Client: The target is a superoxide dismutase copper/zinc binding domain-containing protein from Plagiorchiida: MRLVLRLCWIIALCAAPTSTCRASPRTPDLQAGVVTFQAPFAGQVFFTPIEGRKLQITGMVTGLPVNSSLGVHVHEKGNLGNRCLDAGGHWNPFQRNHGDLGSSVRHEGDFGNLATDSDGRMTFNLTVQTHPEDRTYGFIGLALVIHGGTDDLGRRGDAGSLAAGNSGPRLTCGVIGRA

My starting minibinder is: QKSKFELFLEAIEKTPNYRELRKRLKKSPNYKPGTVKWRIRNKRTGETGVMKFPANATDYDVAEIVSDYNLSHEKIQ

The predicted pose of the binder on its target:
């Protein structure tokens, strides 16, 4: 008698939560990332997934040239050798020309220019829309590079402008690790 | 006669970064008149071509110019 009542209660409870209440399988979330910069520079930059497959990019880097506007990009390799040159070109999985962060034509790695203050500090506070085809780990293991010059945002139109914005030397870089 | 890749390499030689390299190397204590040929390779496609750099350019100087384009380089002997 008790066993039959327990089975009826279990059956009634199990009938309420069904798999038909679940939506279709969701696209996997983006992986959170962190960059830690090394001496003579310092600081961290966080890549935080938010709603709509966007990345919120926040943090701070110190030791930079004061009162400057500097190009900032994700490069296609996490190889930091040869003073960041071994990181290769911009992260450009869709074979586009270089652009501004808000441009319809840009590299996935194009973050535009960021300012430094009178103490040589760059503060990150960006939101980046990822491409619908970006994988969960697309930017993980690549390099965040801060340049010594201003990015022309692809607007000059010469070969250097369309490739990288003529942003000058690579001052510092860090690997984008899993957070 | 020239491939699209060869025209692209010539366009790199007209960029602000390339011009700035030439100016810096001309003022260097190691200045040497003339240019030296370097073999340049597109790492994605395997296409090759030639670029000219100042005779006193180091391997690093060439890398600084071509790394933004995902190109490798080798000095021609």
């Amino acid at each position: 008698m008790r066993l039959v009542l327990r089975l009826c209660w279990i059956i009634a409870l199990c009938a309420a939560p069904t798999s038909t209440c679940r939506a279709s399988p969701r696209t996997p979330d983006l992986q959170a990332g962190v960059v830690t910069f090394q001496a003579p520079f310092a600081g961290q930059v966080f890549f935080t997934p938010i709603e709509g497959r966007k990345l919120q990019i926040t943090g701070m880097v110190t030791g930079l040239p004061v009162n400057s506007s500097l190009g900032v990009h994700v490069h296609e390799k996490g190889n930091l050798g040869n003073r960041c040159l071994d990181a290769g070109g911009h992260w450009n999985p869709f074979q586009r020309n270089h652009g501004d962060l808000g441009s319809s034509v840009r590299h996935e790695g194009d973050f535009g220019n960021l300012a430094t203050d009178s103490d040589g500090r760059m503060t990150f506070n960006l939101t980046v829309q990822t491409h619908p085809e970006d994988r969960t780990y697309g930017f993980i293991g690549l390099a965040l590079v801060i340049h010594g010059g201003t990015d022309d945002l692809g607007r000059r139109g010469d070969a250097g402008s369309l490739a990288a914005g003529n942003s000058g030397p690579r001052l510092t870089c860090g690997v984008i690790g899993r957070a | 006669q020239k491939s699209k890749f060869e025209l692209f390499l010539e366009a790199i030689e007209k960029t602000p970064n390339y011009r700035e390299l030439r100016k810096r190397l001309k003022k260097s204590p190691n200045y040497k008149p003339g240019t030296v040929k370097w073999r340049i390779r597109n790492k994605r496609t395997g296409e090759t071509g030639v670029m000219k750099f100042p005779a006193n350019a180091t391997d690093y100087d060439v890398a600084e110019i071509v790394s933004d384009y995902n190109l490798s380089h080798e000095k021609i002997q």

Consultant: Every structure and binding outcome here is a computed prediction, not a measurement.

Client: Is the binder predicted to be weaker or stronger with P to M at position 16 and Y to R at position 69?

Consultant: Much weaker. The binder's P16 rests against target R156 and N166, while its Y69 covers target A159, G160 and A163 and hydrogen bonds to the G160 backbone. This candidate has no reliable docked arrangement. Arginine may suit that small, nonpolar patch poorly, but either replacement could be responsible.

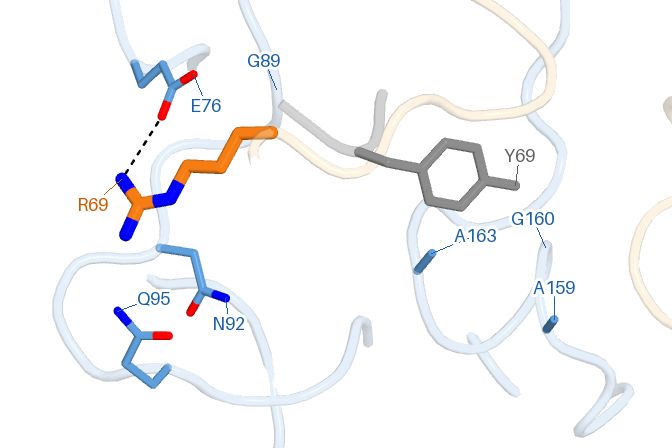
Y to R at position 69 near target A159, G160 and A163, with the old side chain gray, the new one orange and target residues blue. Each close-up shows one of several predicted models, with close polar atoms joined by dashes; the text goes by what most predictions agree on, which may be fewer bonds.

Client: If we swap in R to K at position 44 and D to F at position 68, does the modelled hold change?

Consultant: Yes, it loosens. Binder R44 only grazes target Q95, and lysine finds no lasting partner. Phenylalanine keeps position 68 against target A164 and adds H75 and G89, but gives up the salt bridge to R170. That loss plausibly outweighs the hydrogen bonds gained elsewhere, though the replacements are not separated.

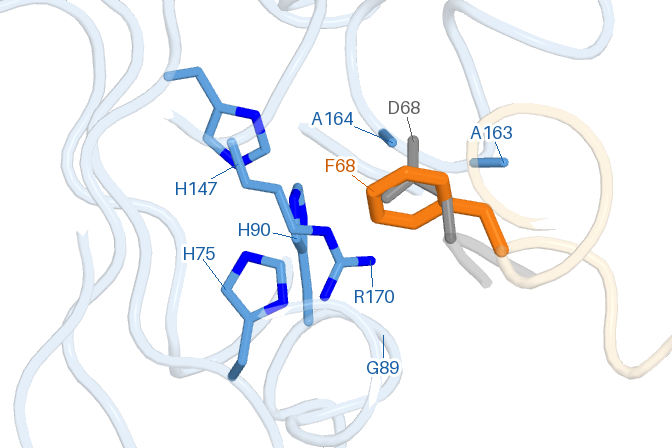
D to F at position 68, near target H75, G89, A164 and R170.

Client: Will D to E at position 68 let the binder engage the target more strongly?

Consultant: No, less strongly, by prediction. Glutamate retains the contact with target A164 and the salt bridge to R170, while binder S67 loses its hydrogen bond to R170. The longer side chain may fit less comfortably, so charge alone seems insufficient.

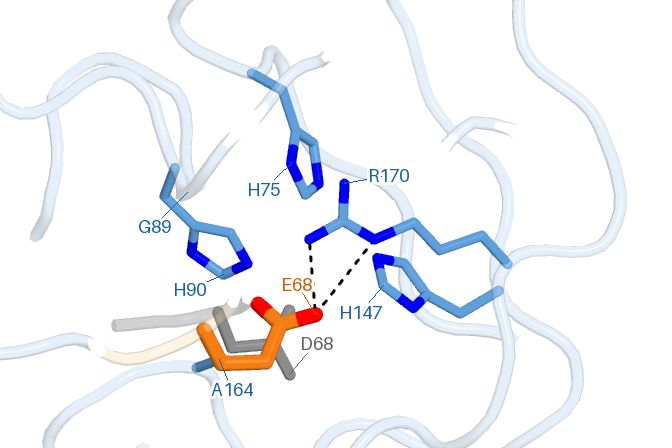
D to E at position 68, near target A164 and R170.

Client: Should I prioritize N to H at position 70 when choosing binders to make?

Consultant: No particular reason; predicted binding is about unchanged. Asparagine in this binder loop hardly reaches target E76. Histidine hydrogen bonds to it and lies against both E76 and G89, yet these contacts bring no clear gain. The starting sequence remains the best design so far.

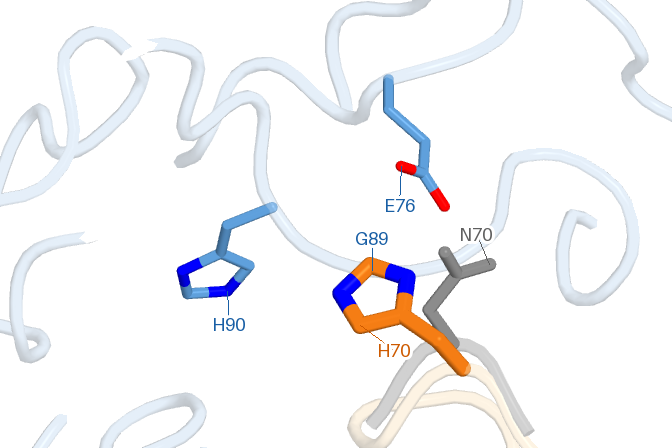
N to H at position 70, near target E76 and G89.

Client: Weaker or stronger in the predictions: Y to F at position 60 together with N to H at position 70?

Consultant: Stronger, and this becomes the best design so far. H70 again bonds to target E76. F60, in the binder's third helix, sits against target N82, R83 and L85 just as tyrosine does. Since H70 alone is neutral, removing the hydroxyl appears to help, at least alongside histidine, perhaps by sparing a polar group from burial. The bond from binder S67 to target R170 disappears here too, so it looks dispensable.

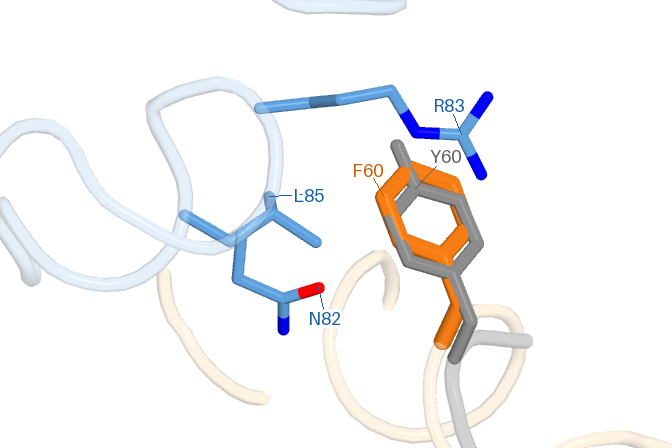
Y to F at position 60, near target N82, R83 and L85.

Client: With F60 and H70 carried forward, does S to R at position 67 alter the predicted grip?

Consultant: Yes, it loses much of its hold. Binder S67 makes a backbone-to-backbone hydrogen bond with target G89. Arginine loses this and merely brushes L85, G88, G89 and R170. A long, positive side chain is probably unwelcome so near the target's R170.

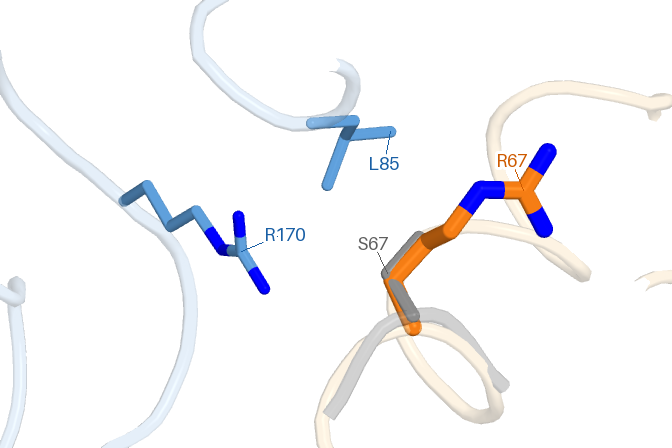
S to R at position 67, near target L85 and R170.

Client: Will P to N at position 16 with H to Y at position 70 make the binder engage more strongly?

Consultant: No, far less strongly in the model. Binder position 16 loses its contact with target R156. Tyrosine at 70 stays against target E76 and G89 and hydrogen bonds to the H90 backbone, but drops the bond to E76. Either loss could matter.

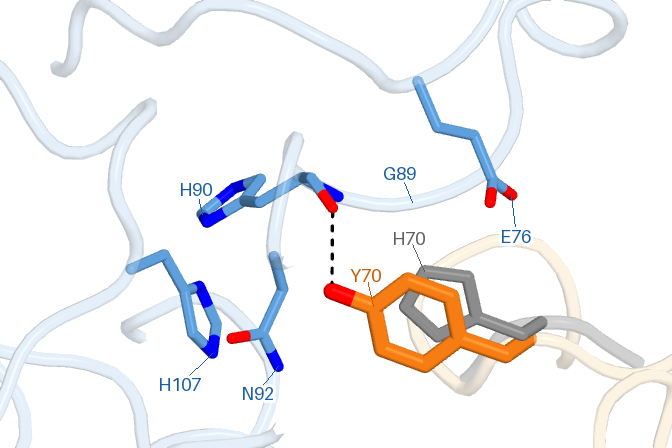
H to Y at position 70, near target E76, G89 and H90.

Client: Does N to S at position 17 deserve priority?

Consultant: Not particularly; expected binding stays about the same. In the binder's second helix, either side chain only skims target N166, so little is gained or lost. N17 stays for now.

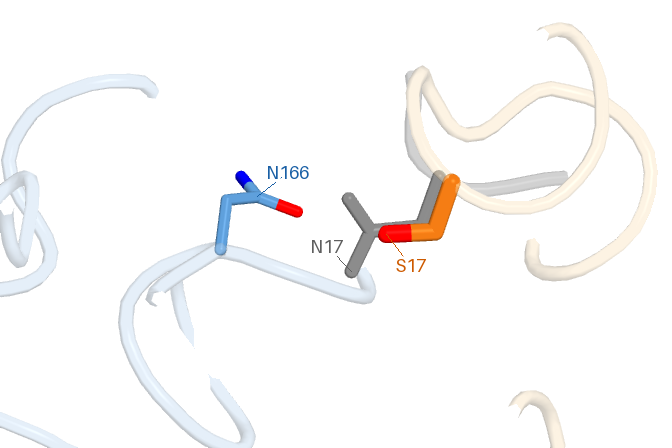
N to S at position 17, near target N166.

Client: Is binding computed to be weaker or stronger with T to V at position 15 and D to F at position 68?

Consultant: Much weaker. Binder T15 leans on target A159, and D68 pairs with target R170, but this candidate finds no trustworthy placement. Phenylalanine again removes the negative charge, a likely culprit, although valine's share is unknown.

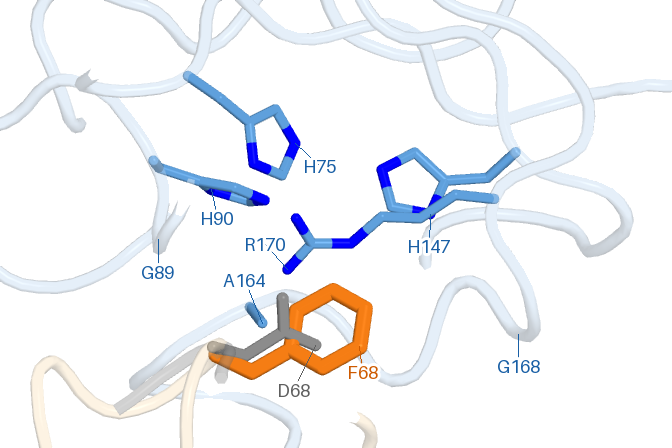
D to F at position 68, near target H75, A164 and R170.

Client: If we swap in A to V at position 63, does the binder hold on any differently?

Consultant: Yes, its predicted hold slips. Alanine, in the third helix, is scarcely in contact with target N82 and L85. Valine presses on L85, and binder S67 regains its bond to target R170. These gains do not explain the decline; possibly the branched side chain crowds the site or strains the helix.

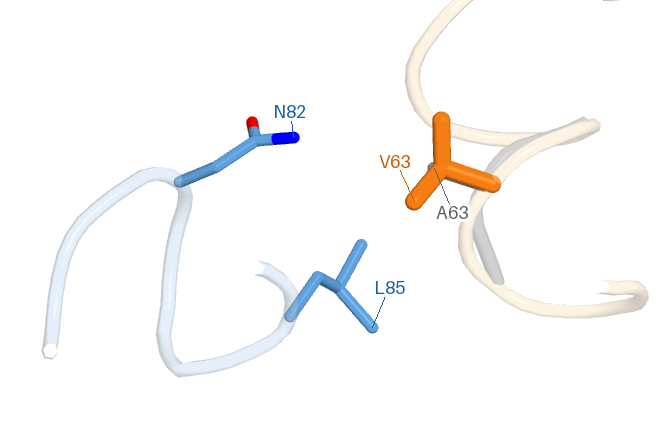
A to V at position 63, near target N82 and L85.

Client: Will D to Q at position 68 strengthen engagement?

Consultant: No, the prediction is far weaker engagement. Glutamine still meets target A164 but cannot form the salt bridge to R170, and binder R19 now lies near the similarly charged target R156. Both aspartate and glutamate supply the charge that glutamine lacks, which suggests that the ion pair matters greatly.

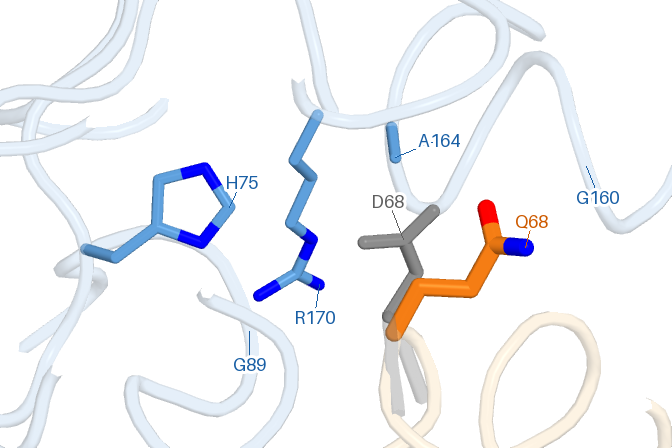
D to Q at position 68, near target A164 and R170.

Client: Should I prioritize F to E at position 60 with S to Y at position 67?

Consultant: No, deprioritize it; predicted binding falls sharply. The ring lying on target N82, R83 and L85 is gone, bulk is added beside target G89, and no dependable complex emerges. Glutamate may be a poor partner for leucine, or tyrosine too large; this candidate cannot tell us which.

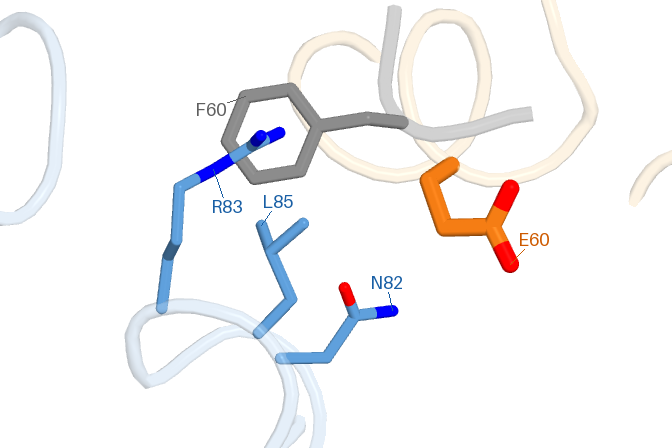
F to E at position 60, near target N82, R83 and L85.

Client: Weaker or stronger, as modelled: H to F at position 70?

Consultant: Weaker. Phenylalanine keeps the contacts with target E76 and G89 but cannot hydrogen bond to E76. A polar partner seems preferable to a nonpolar ring beside that carboxylate, which also fits the similar showing of asparagine and histidine earlier.

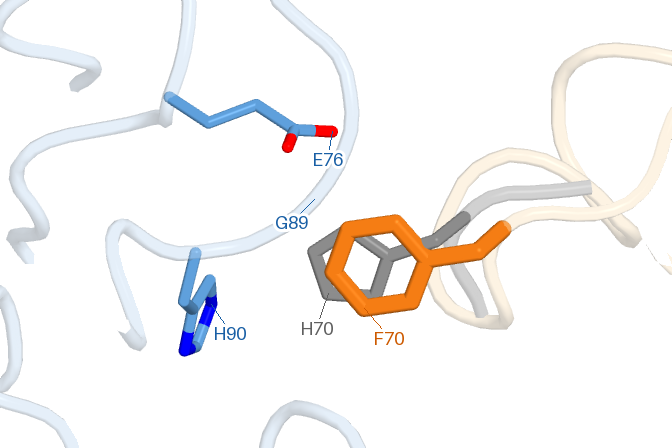
H to F at position 70, near target E76 and G89.

Client: If we swap in I to A at position 12 and S to V at position 67, does the expected hold change?

Consultant: Yes, it holds on better, making this the best design so far. Position 12, in the binder's first helix, only grazes target A159 before and after, though binder F8 now settles against A159. V67 trades the backbone bond with target G89 for a snug contact with G88. A compact side chain may suit this glycine pair, and alanine may make room for F8, but neither replacement earns the credit alone.

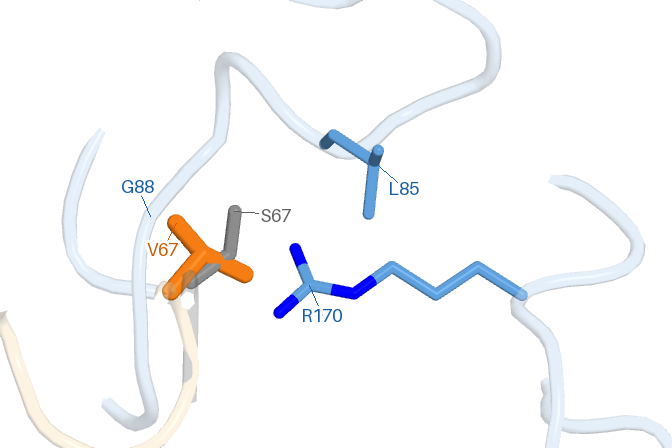
S to V at position 67, near target L85, G88 and R170.

Client: Keeping A12 and V67, will E to S at position 64 with D to N at position 68 give stronger engagement?

Consultant: No, much weaker by prediction. Binder E64 lies against target L85, and D68 bridges to target R170; the candidate has no convincing bound arrangement. Asparagine has aspartate's size without its charge, consistent with needing an acid here, but shortening position 64 could also contribute.

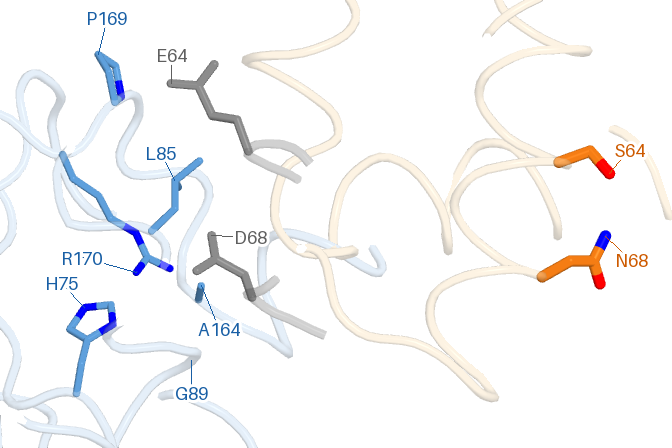
D to N at position 68 and E to S at position 64, laid onto the earlier design's pose near target L85, A164 and R170.

Client: Should I prioritize N to S at position 17 on the best design so far?

Consultant: Yes, prioritize it; predicted binding rises, and serine is kept. Here binder N17 rests against target N166, whereas S17 hydrogen bonds to it through both backbone and side chain. Binder T15 also gains contact with target G160. The same replacement is neutral earlier, so its benefit appears to depend on A12, V67 or both.

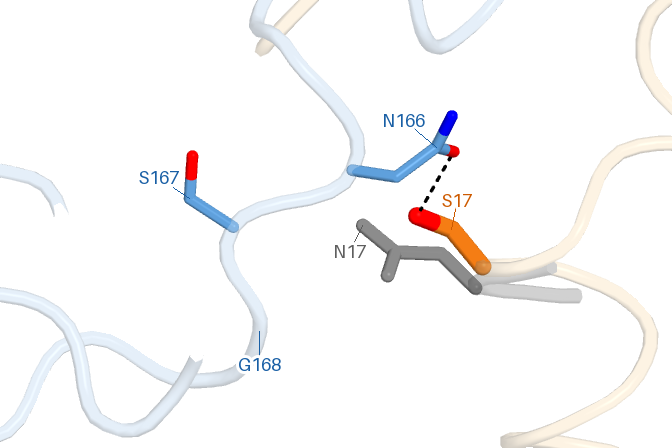
N to S at position 17, near target N166, S167 and G168.

Client: Which design is best overall, and what does this target want?

Consultant: That last candidate, carrying A12, S17, F60, V67 and H70, has a confidently modelled interface and is predicted to bind far better than the start: QKSKFELFLEAAEKTPSYRELRKRLKKSPNYKPGTVKWRIRNKRTGETGVMKFPANATDFDVAEIVVDYHLSHEKIQ

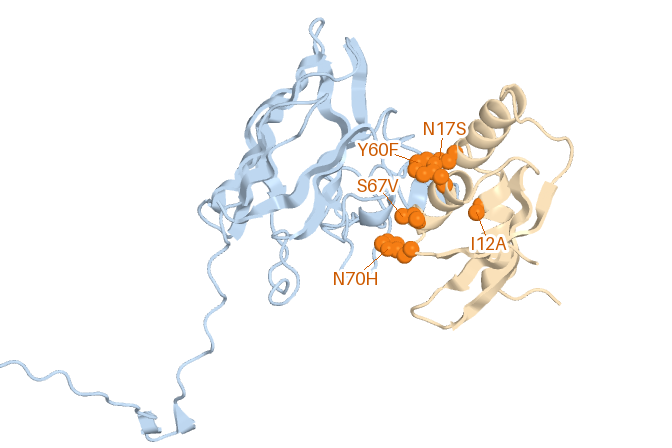
The whole final complex, with the target pale blue, the binder pale orange and side chains that differ from the start as orange spheres.

Consultant: The predictions favor an interface centered on the binder's third helix, most clearly a short acid, D68, facing target R170. They favor phenylalanine at 60 against target N82, R83 and L85, a small alanine at 63, compact valine at 67 against target G88 (paired with A12), and a polar side chain such as H70 beside target E76. Serine at 17 suits target N166 in this setting.

The favored design also keeps Y69 over target A159, G160 and A163, E64 on target L85, and T15 and P16 along the target loop containing R156, A159 and N166, although none of these four is replaced on its own. The predictions argue against neutralizing or lengthening position 68, arginine at 67, valine at 63 and a nonpolar ring at 70.